Student: What are we starting from, and how does it sit?

Tutor: The target is nicotinamide riboside kinase 1 from Psoroptidia, possibly just one domain of it. Every structure and binding effect here is a computed estimate, not a measurement.

Student: These are the sequences.

Target: MSENQKLEKKIREFAQKNHWIVIGISGCTNSGKTNICQFLEKKLDPLVIIHQDKFFREEDDPEHIWIDLENNKRHQNWEIVQSVDWNRMLEKIYEIVQNPANKMPSFLVIDGHIIYNYKPLREIFDQKYFIEIDDKQTIFKRRIQRDYIPPDPPGYFDQYVWPMYLKNKEDLKDQKDITMIDGSLDKESIFELILNDLGRKLFNKLKYNLS

Starting binder: MDKEEEEEEEMEEAEEKLDKEMMEMFPELLELLDKRSHMDDSDEFRAMARVLMDFFIALAEVRRRRRRKRRERRR

Backbone model:
């Protein structure tokens, strides 16, 4: 059993023991995942957020897979699981769930564009959401308004970001426990859908445990 | 009816469905809390009930804001 598989088992064990509800928020880049996490943080207490984006490998990490773009330019592929230091991310998750929260239950929200594509993470979530956007132009416009490090070279979005989003989404089709959310809806509609779904599922668990 | 009107009508129907679901769950939660108010409840039960109440309050607040915004756009 790999170090990360052992860590994933410990995370599940301690999250149950210490009454953590673990929620995944995934979706295409710039789909509003961070806004959803911030909204939940304001409405649910206590809630801790882990962003996958904080665990990307350093630019010069030899584990990066490099890709060739137009005009002999090379760039790291940030859209694949190899771009993320999953061990460091799992260690942080483990650090959080080891501790009993002051209030029971506590919420851990993990957001990231490929958190369901990395097998050792799939099993830690109590609830999984995926913010789906099918309009390439909408995502492109949102992406060019953000400051990426390193900056997107010409062609990177069209050749890798969008096609890899489609591939990474297709690779999730065998996971039947992911709730797909229409990301083209306004933010408040998306908040309402997630609150209603999560509340209903928690209420059903409460009813079941009392029966 | 134009596309914007169709989209607004579909949103209103979805909101009405969510209203109905919330209205069904909330009385069940209140009944459950009432049945347990005279018993020695576990800390786990009270904690979960508090969280569910927070969910219902947050949901109602979001829905109220959306209905207000929709009325303002129609004026």

Tutor: The binder lays two helices against the target helix running from about Glu188 to Leu210. Binder Met48, Val51, Leu52 and Phe55 cover a hydrophobic patch that includes target Phe107, Leu202 and Leu206. Farther along, binder Arg63, Arg66 and Lys69 pair with target glutamates.

Student: Binder Leu18, in the first helix, rests against target Glu192 and Asn196. Would L18F make a stronger or weaker binder?

Tutor: Stronger, by prediction, so it becomes the working design. Phe18 lies against target Asn196, and binder Glu7 and Met11 gain contacts, although Glu21 loses a hydrogen bond. The larger ring may reseat the first helix.

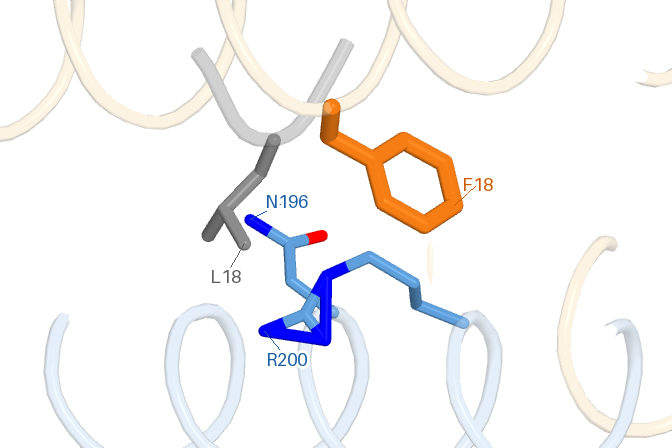
L18F by target Asn196 and Arg200, with the old binder overlaid on the new pose; old side chains are gray, new ones orange and target residues blue. Here and below, any dashes link polar atoms that lie close in one sampled model; only those that persist from model to model count as bonds in the text.

Student: Binder Glu7 now touches target Leu185, and binder Leu59 touches target Glu192. Gain, loss or no change from E7K/L59F?

Tutor: A large predicted loss. The candidate has no reliable placement on the target. A ring at 59 might crowd the interface, but the charge reversal at 7 could also be responsible.

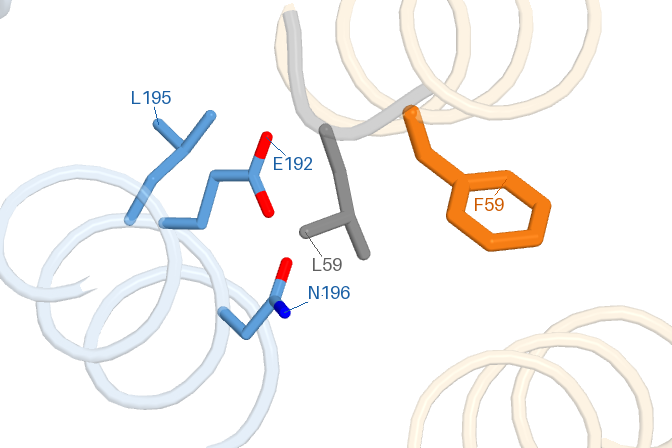
L59F with target Glu192, Leu195 and Asn196.

Student: Binder Glu21 and Arg73 form salt bridges with target Arg200 and Asp186, while binder Leu29 meets target Phe203 and Leu206. Does E21A/L29I/R73I tighten or loosen binding?

Tutor: It loosens it, the prediction suggests, and leaves the pose uncertain. Removing charge pairs while reshaping a hydrophobic contact may be too much at once.

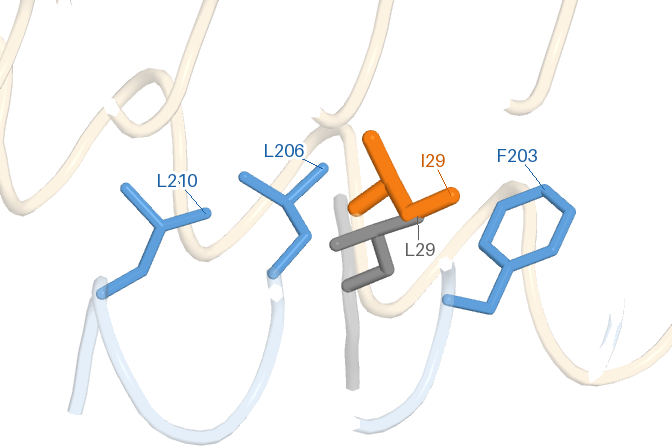
L29I, overlaid on the earlier pose, with target Phe203, Leu206 and Leu210.

Student: Binder Ala14 grazes target Leu193 and Asn196, and binder Phe56 leans on target Phe203. Is A14S/F56K worse at binding than the working design?

Tutor: Yes, it is predicted to be worse, with no trustworthy pose. Lysine may suit that aromatic neighbor poorly, though serine also favors a helix less than alanine does.

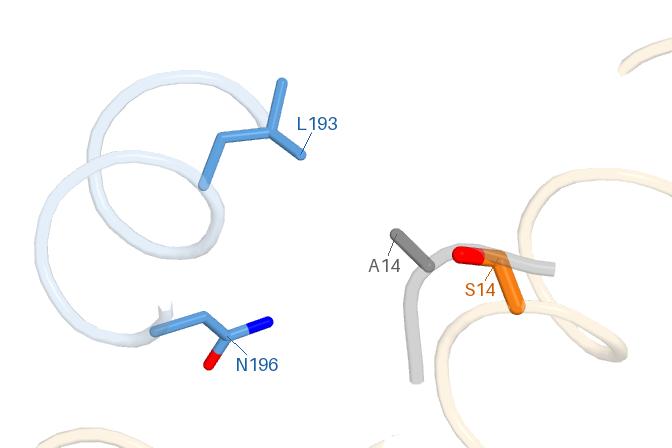
A14S with target Leu193 and Asn196.

Student: Binder Met25 touches target Phe203, and binder Leu52 touches target Leu202, Phe203 and Leu206. Binder Phe55 sits among target Leu44, Phe107, Leu195, Leu198, Gly199 and Leu202. With M25F/L52I/F55I, would the complex be more or less stable?

Tutor: More stable, as modelled, and all three carry forward. Phe25 spans target Arg200 and Phe203, Ile52 keeps the same partners, and Ile55 gives up target Phe107 and Leu202. Binder Glu28 and Leu32 also reach target Phe203, while the Glu7 and Met11 contacts vanish. Perhaps less bulk at 55 and more at 25 fits better, but no single mutation can be credited.

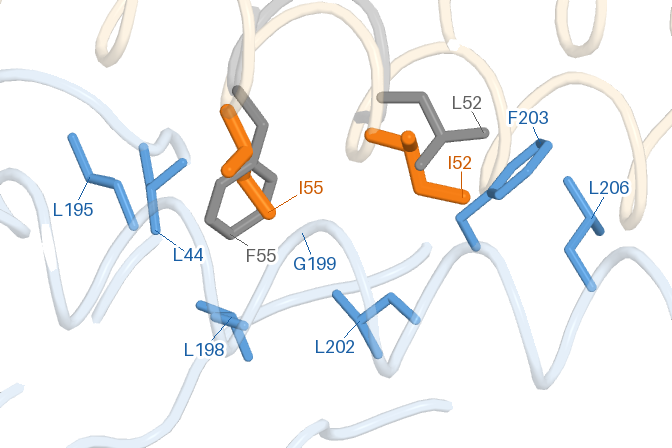
F55I and L52I with target Leu44, Leu195, Leu198, Gly199, Leu202, Phe203 and Leu206.

Student: Binder Asp54 has no lasting partner. Which should bind more tightly, D54K or the working design?

Tutor: Neither; they look equivalent in the prediction, so Asp54 stays. Lys54 hydrogen-bonds to the backbone of target Asp45, but such a bond may only replace one with water.

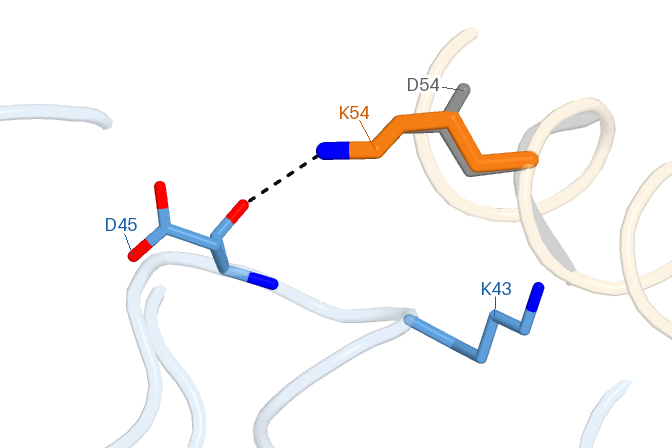
D54K with target Lys43 and Asp45.

Student: Binder Lys69 pairs with target Glu188. Is K69R stronger or weaker?

Tutor: Its predicted binding is comparable, and it is set aside. Arginine makes the same salt bridge, so either positive side chain seems to serve here.

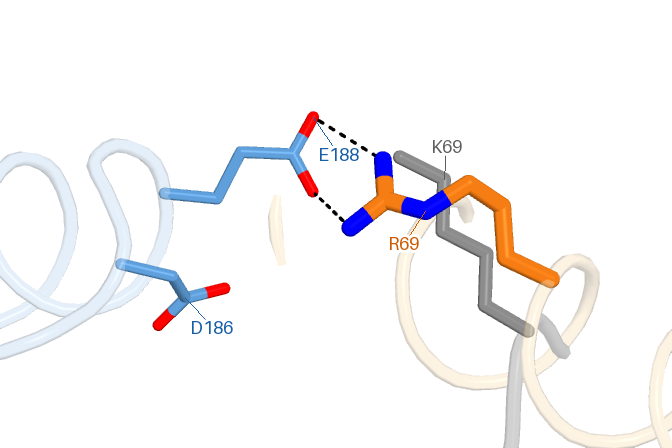
K69R with target Asp186 and Glu188.

Student: Binder Glu21 pairs with target Arg200. Binder Ala58 touches target Lys43, with which binder Glu61 forms a salt bridge. Gain, loss or no change from E21A/A58I/E61Q?

Tutor: No predicted change, so none is kept. Both salt bridges go, while Ile58 reaches target Leu195 and binder Arg66 picks up target Asp186 and Glu188. Either those bridges matter little or the gains offset them.

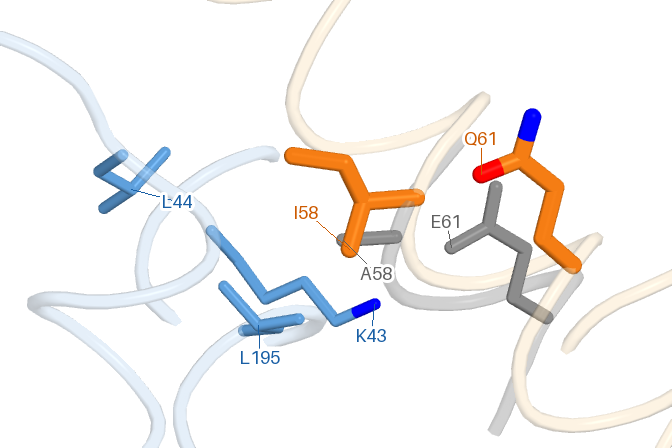
A58I and E61Q with target Lys43, Leu44 and Leu195.

Student: Binder Glu28 lies against target Phe203 and pairs with target Lys207, and Glu61 still pairs with target Lys43. Does E28M/E61W tighten or loosen binding?

Tutor: Seemingly neither, in the model, so the working design stands. Met28 finds no regular partner, while Trp61 covers target Phe39 and Lys43. New packing may compensate for the lost charge pairs.

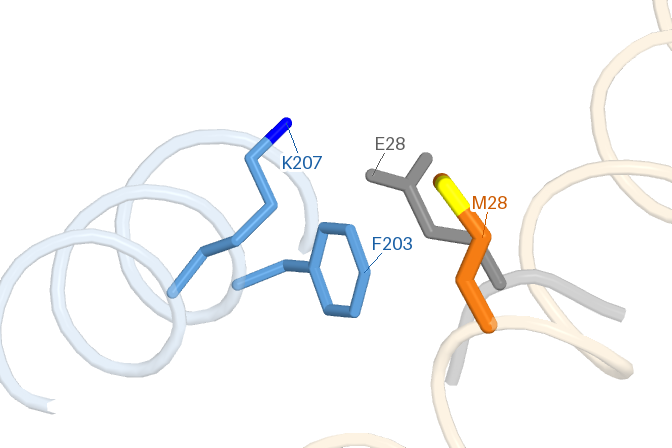
E28M with target Phe203 and Lys207.

Student: Binder Ala58 touches target Lys43, and binder Val62 touches target Phe39 and Glu188. Is A58D/V62M worse at binding than the working design?

Tutor: No, it is predicted to be better, and both are adopted. Asp58 rests against target Lys43 without a steady salt bridge, and binder Glu61 loses its bridge there. Met62 reaches target Phe39 and Glu192, while binder Arg66 gains bridges to target Asp186 and Glu188. Flexible methionine may let this end settle against the acidic patch, though its share cannot be separated from the aspartate's.

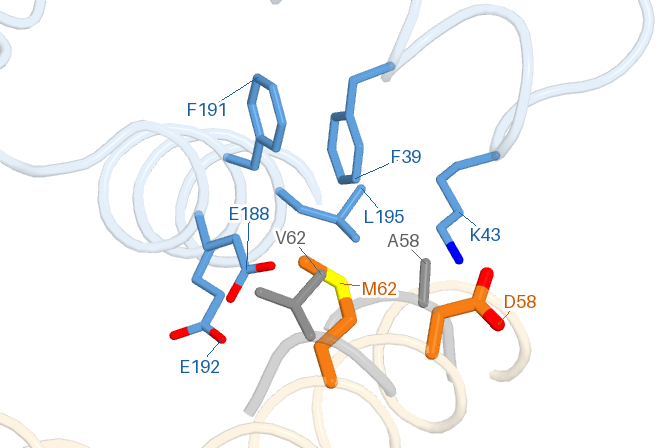
V62M and A58D with target Phe39, Lys43, Glu188, Phe191, Glu192 and Leu195.

Student: Binder Met22 brushes target Asn196 and Arg200, binder Ala47 touches target Met104, and binder Phe56 now covers target Gly199 and Arg200. Would M22L/A47G/F56I make the complex more or less stable?

Tutor: About equally stable, by prediction, so it is not retained. Leu22 and Ile56 make no persistent contact, and Gly47 only skims the target. Binder Phe25 extends to target Gly199, possibly covering for the missing ring.

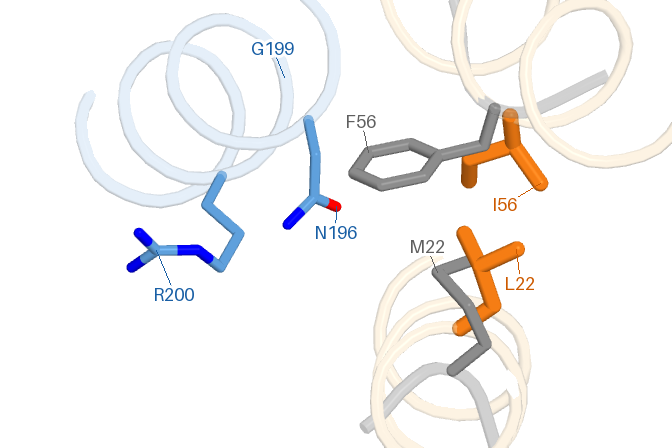
F56I and M22L with target Asn196, Gly199 and Arg200.

Student: Binder Asp43 grazes target Met104, and binder Ala47 rests on it. Binder Ile55 meets target Leu44, Leu195, Leu198 and Gly199. Which should bind more tightly, D43I/A47F/I55F or the working design?

Tutor: The working design, by a wide predicted margin. Ile43 has no stable contact, and both phenylalanines keep their predecessors' partners. However, binder Met48, Val51 and Ile52 lose contact with target Ile21, Pro105 and Leu206, respectively. The added bulk may prop the helix away from the patch. Earlier working designs carried Phe55, so it may not be the main cause.

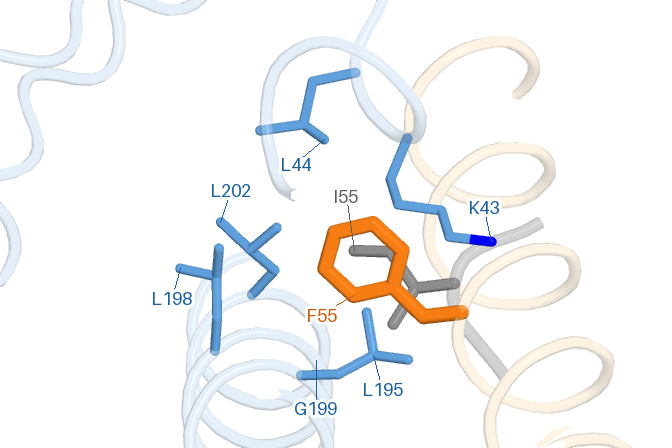
I55F with target Lys43, Leu44, Leu195, Leu198, Gly199 and Leu202.

Student: Binder Glu4 has no regular partner, and binder Arg36 touches target Leu210. Binder Glu44 hydrogen-bonds to target His19 and touches target Met104. Is E4Q/R36Q/E44Y stronger or weaker?

Tutor: Neither; predicted binding is similar, and the candidate is dropped. Gln4 stays free, Gln36 hydrogen-bonds to the backbone of target Leu210, and Tyr44 lies against target His19 and Pro105. Trading one hydrogen bond for another, plus some packing, may come out even.

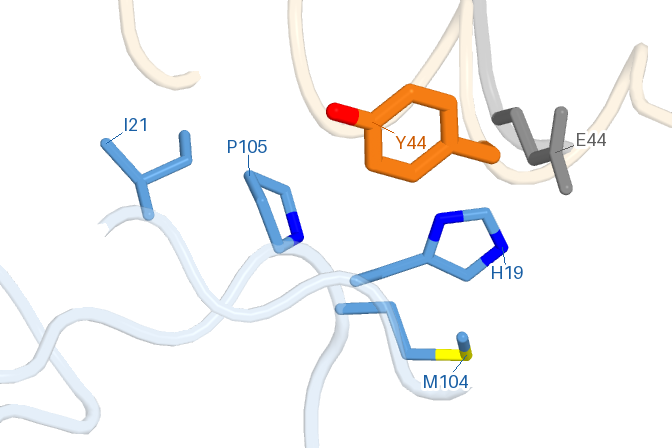
E44Y with target His19, Ile21, Met104 and Pro105.

Student: Met22 still brushes target Asn196 and Arg200, Arg36 touches target Leu210, and binder Lys69 now lacks a steady partner. Gain, loss or no change from M22L/R36Q/K69R?

Tutor: A predicted gain, and all three go forward. Leu22 skims target Arg200, Gln36 rests on target Leu210, and Arg69 restores the bridge to target Glu188. That bridge is a plausible reason, since lysine made it in the earlier comparison but no longer does. Still, each mutation has appeared in a neutral candidate, so context probably matters.

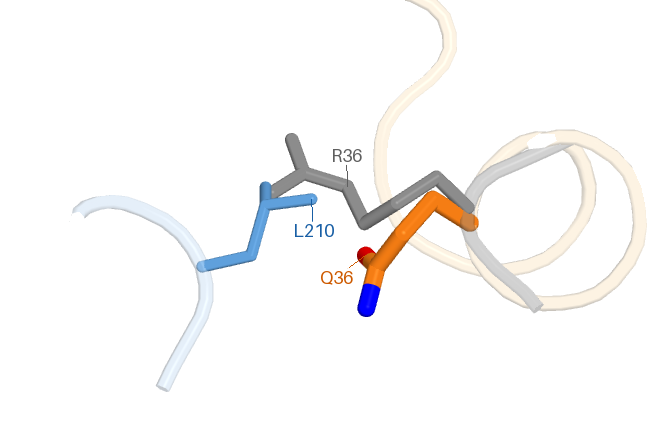
R36Q with target Leu210.

Student: Neither binder Lys20 nor Ala60 holds a contact with the target. Does K20R/A60L tighten or loosen binding?

Tutor: It tightens it, by the look of the prediction, and both are kept. Neither new side chain engages the target, so the contacts offer no explanation.

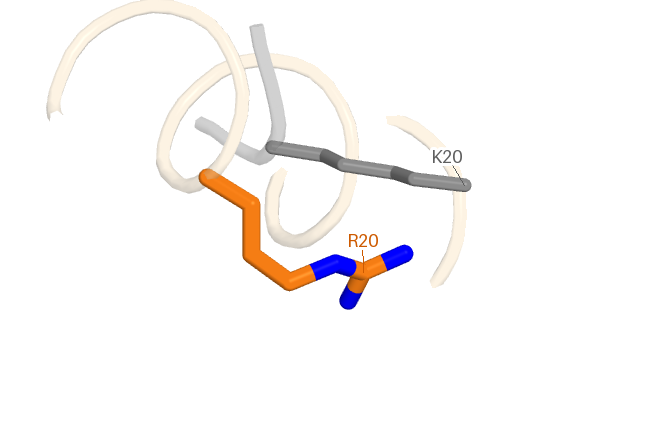
K20R, with no target residue near enough to draw.

Student: Which design is best overall?

Tutor: That last candidate, which has a confidently modelled interface and is predicted to bind far better than the start.

Final binder: MDKEEEEEEEMEEAEEKFDRELMEFFPELLELLDKQSHMDDSDEFRAMARVIMDIFIDLLEMRRRRRRRRRERRR

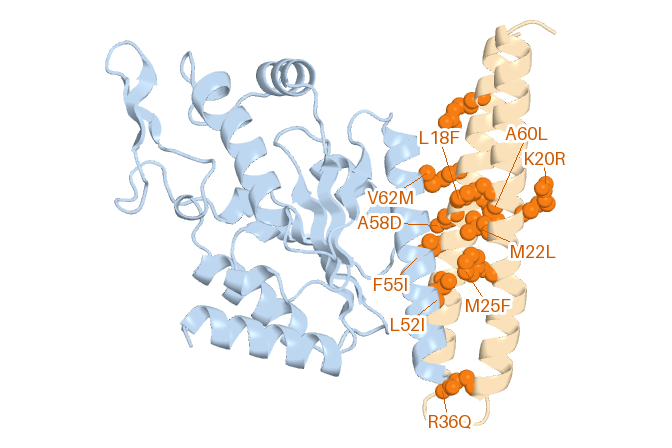
The final complex, with the target pale blue, the binder pale orange and the changed side chains as orange spheres.

Student: So what does this target want from a binder?

Tutor: The predictions favor a hydrophobic center, with binder Met48, Val51, Ile52 and Ile55 covering the patch around target Pro105, Phe107, Leu195, Leu202 and Leu206. They favor rings at binder 18 and 25, against target Asn196, Arg200 and Phe203, with binder Leu29, Leu32 and Phe45 continuing the packing toward target Leu210. At the other end, they favor binder Met62 by target Phe39, and arginines at 63, 66 and 69 facing target Asp186, Glu188 and Glu192.

Swapping peripheral salt bridges for packing brings no predicted benefit. Be wary of added bulk at binder 47, 55 and 59, lysine at 56, and reshaping 29 while removing charge pairs, though each of those warnings comes from mutations made in combination.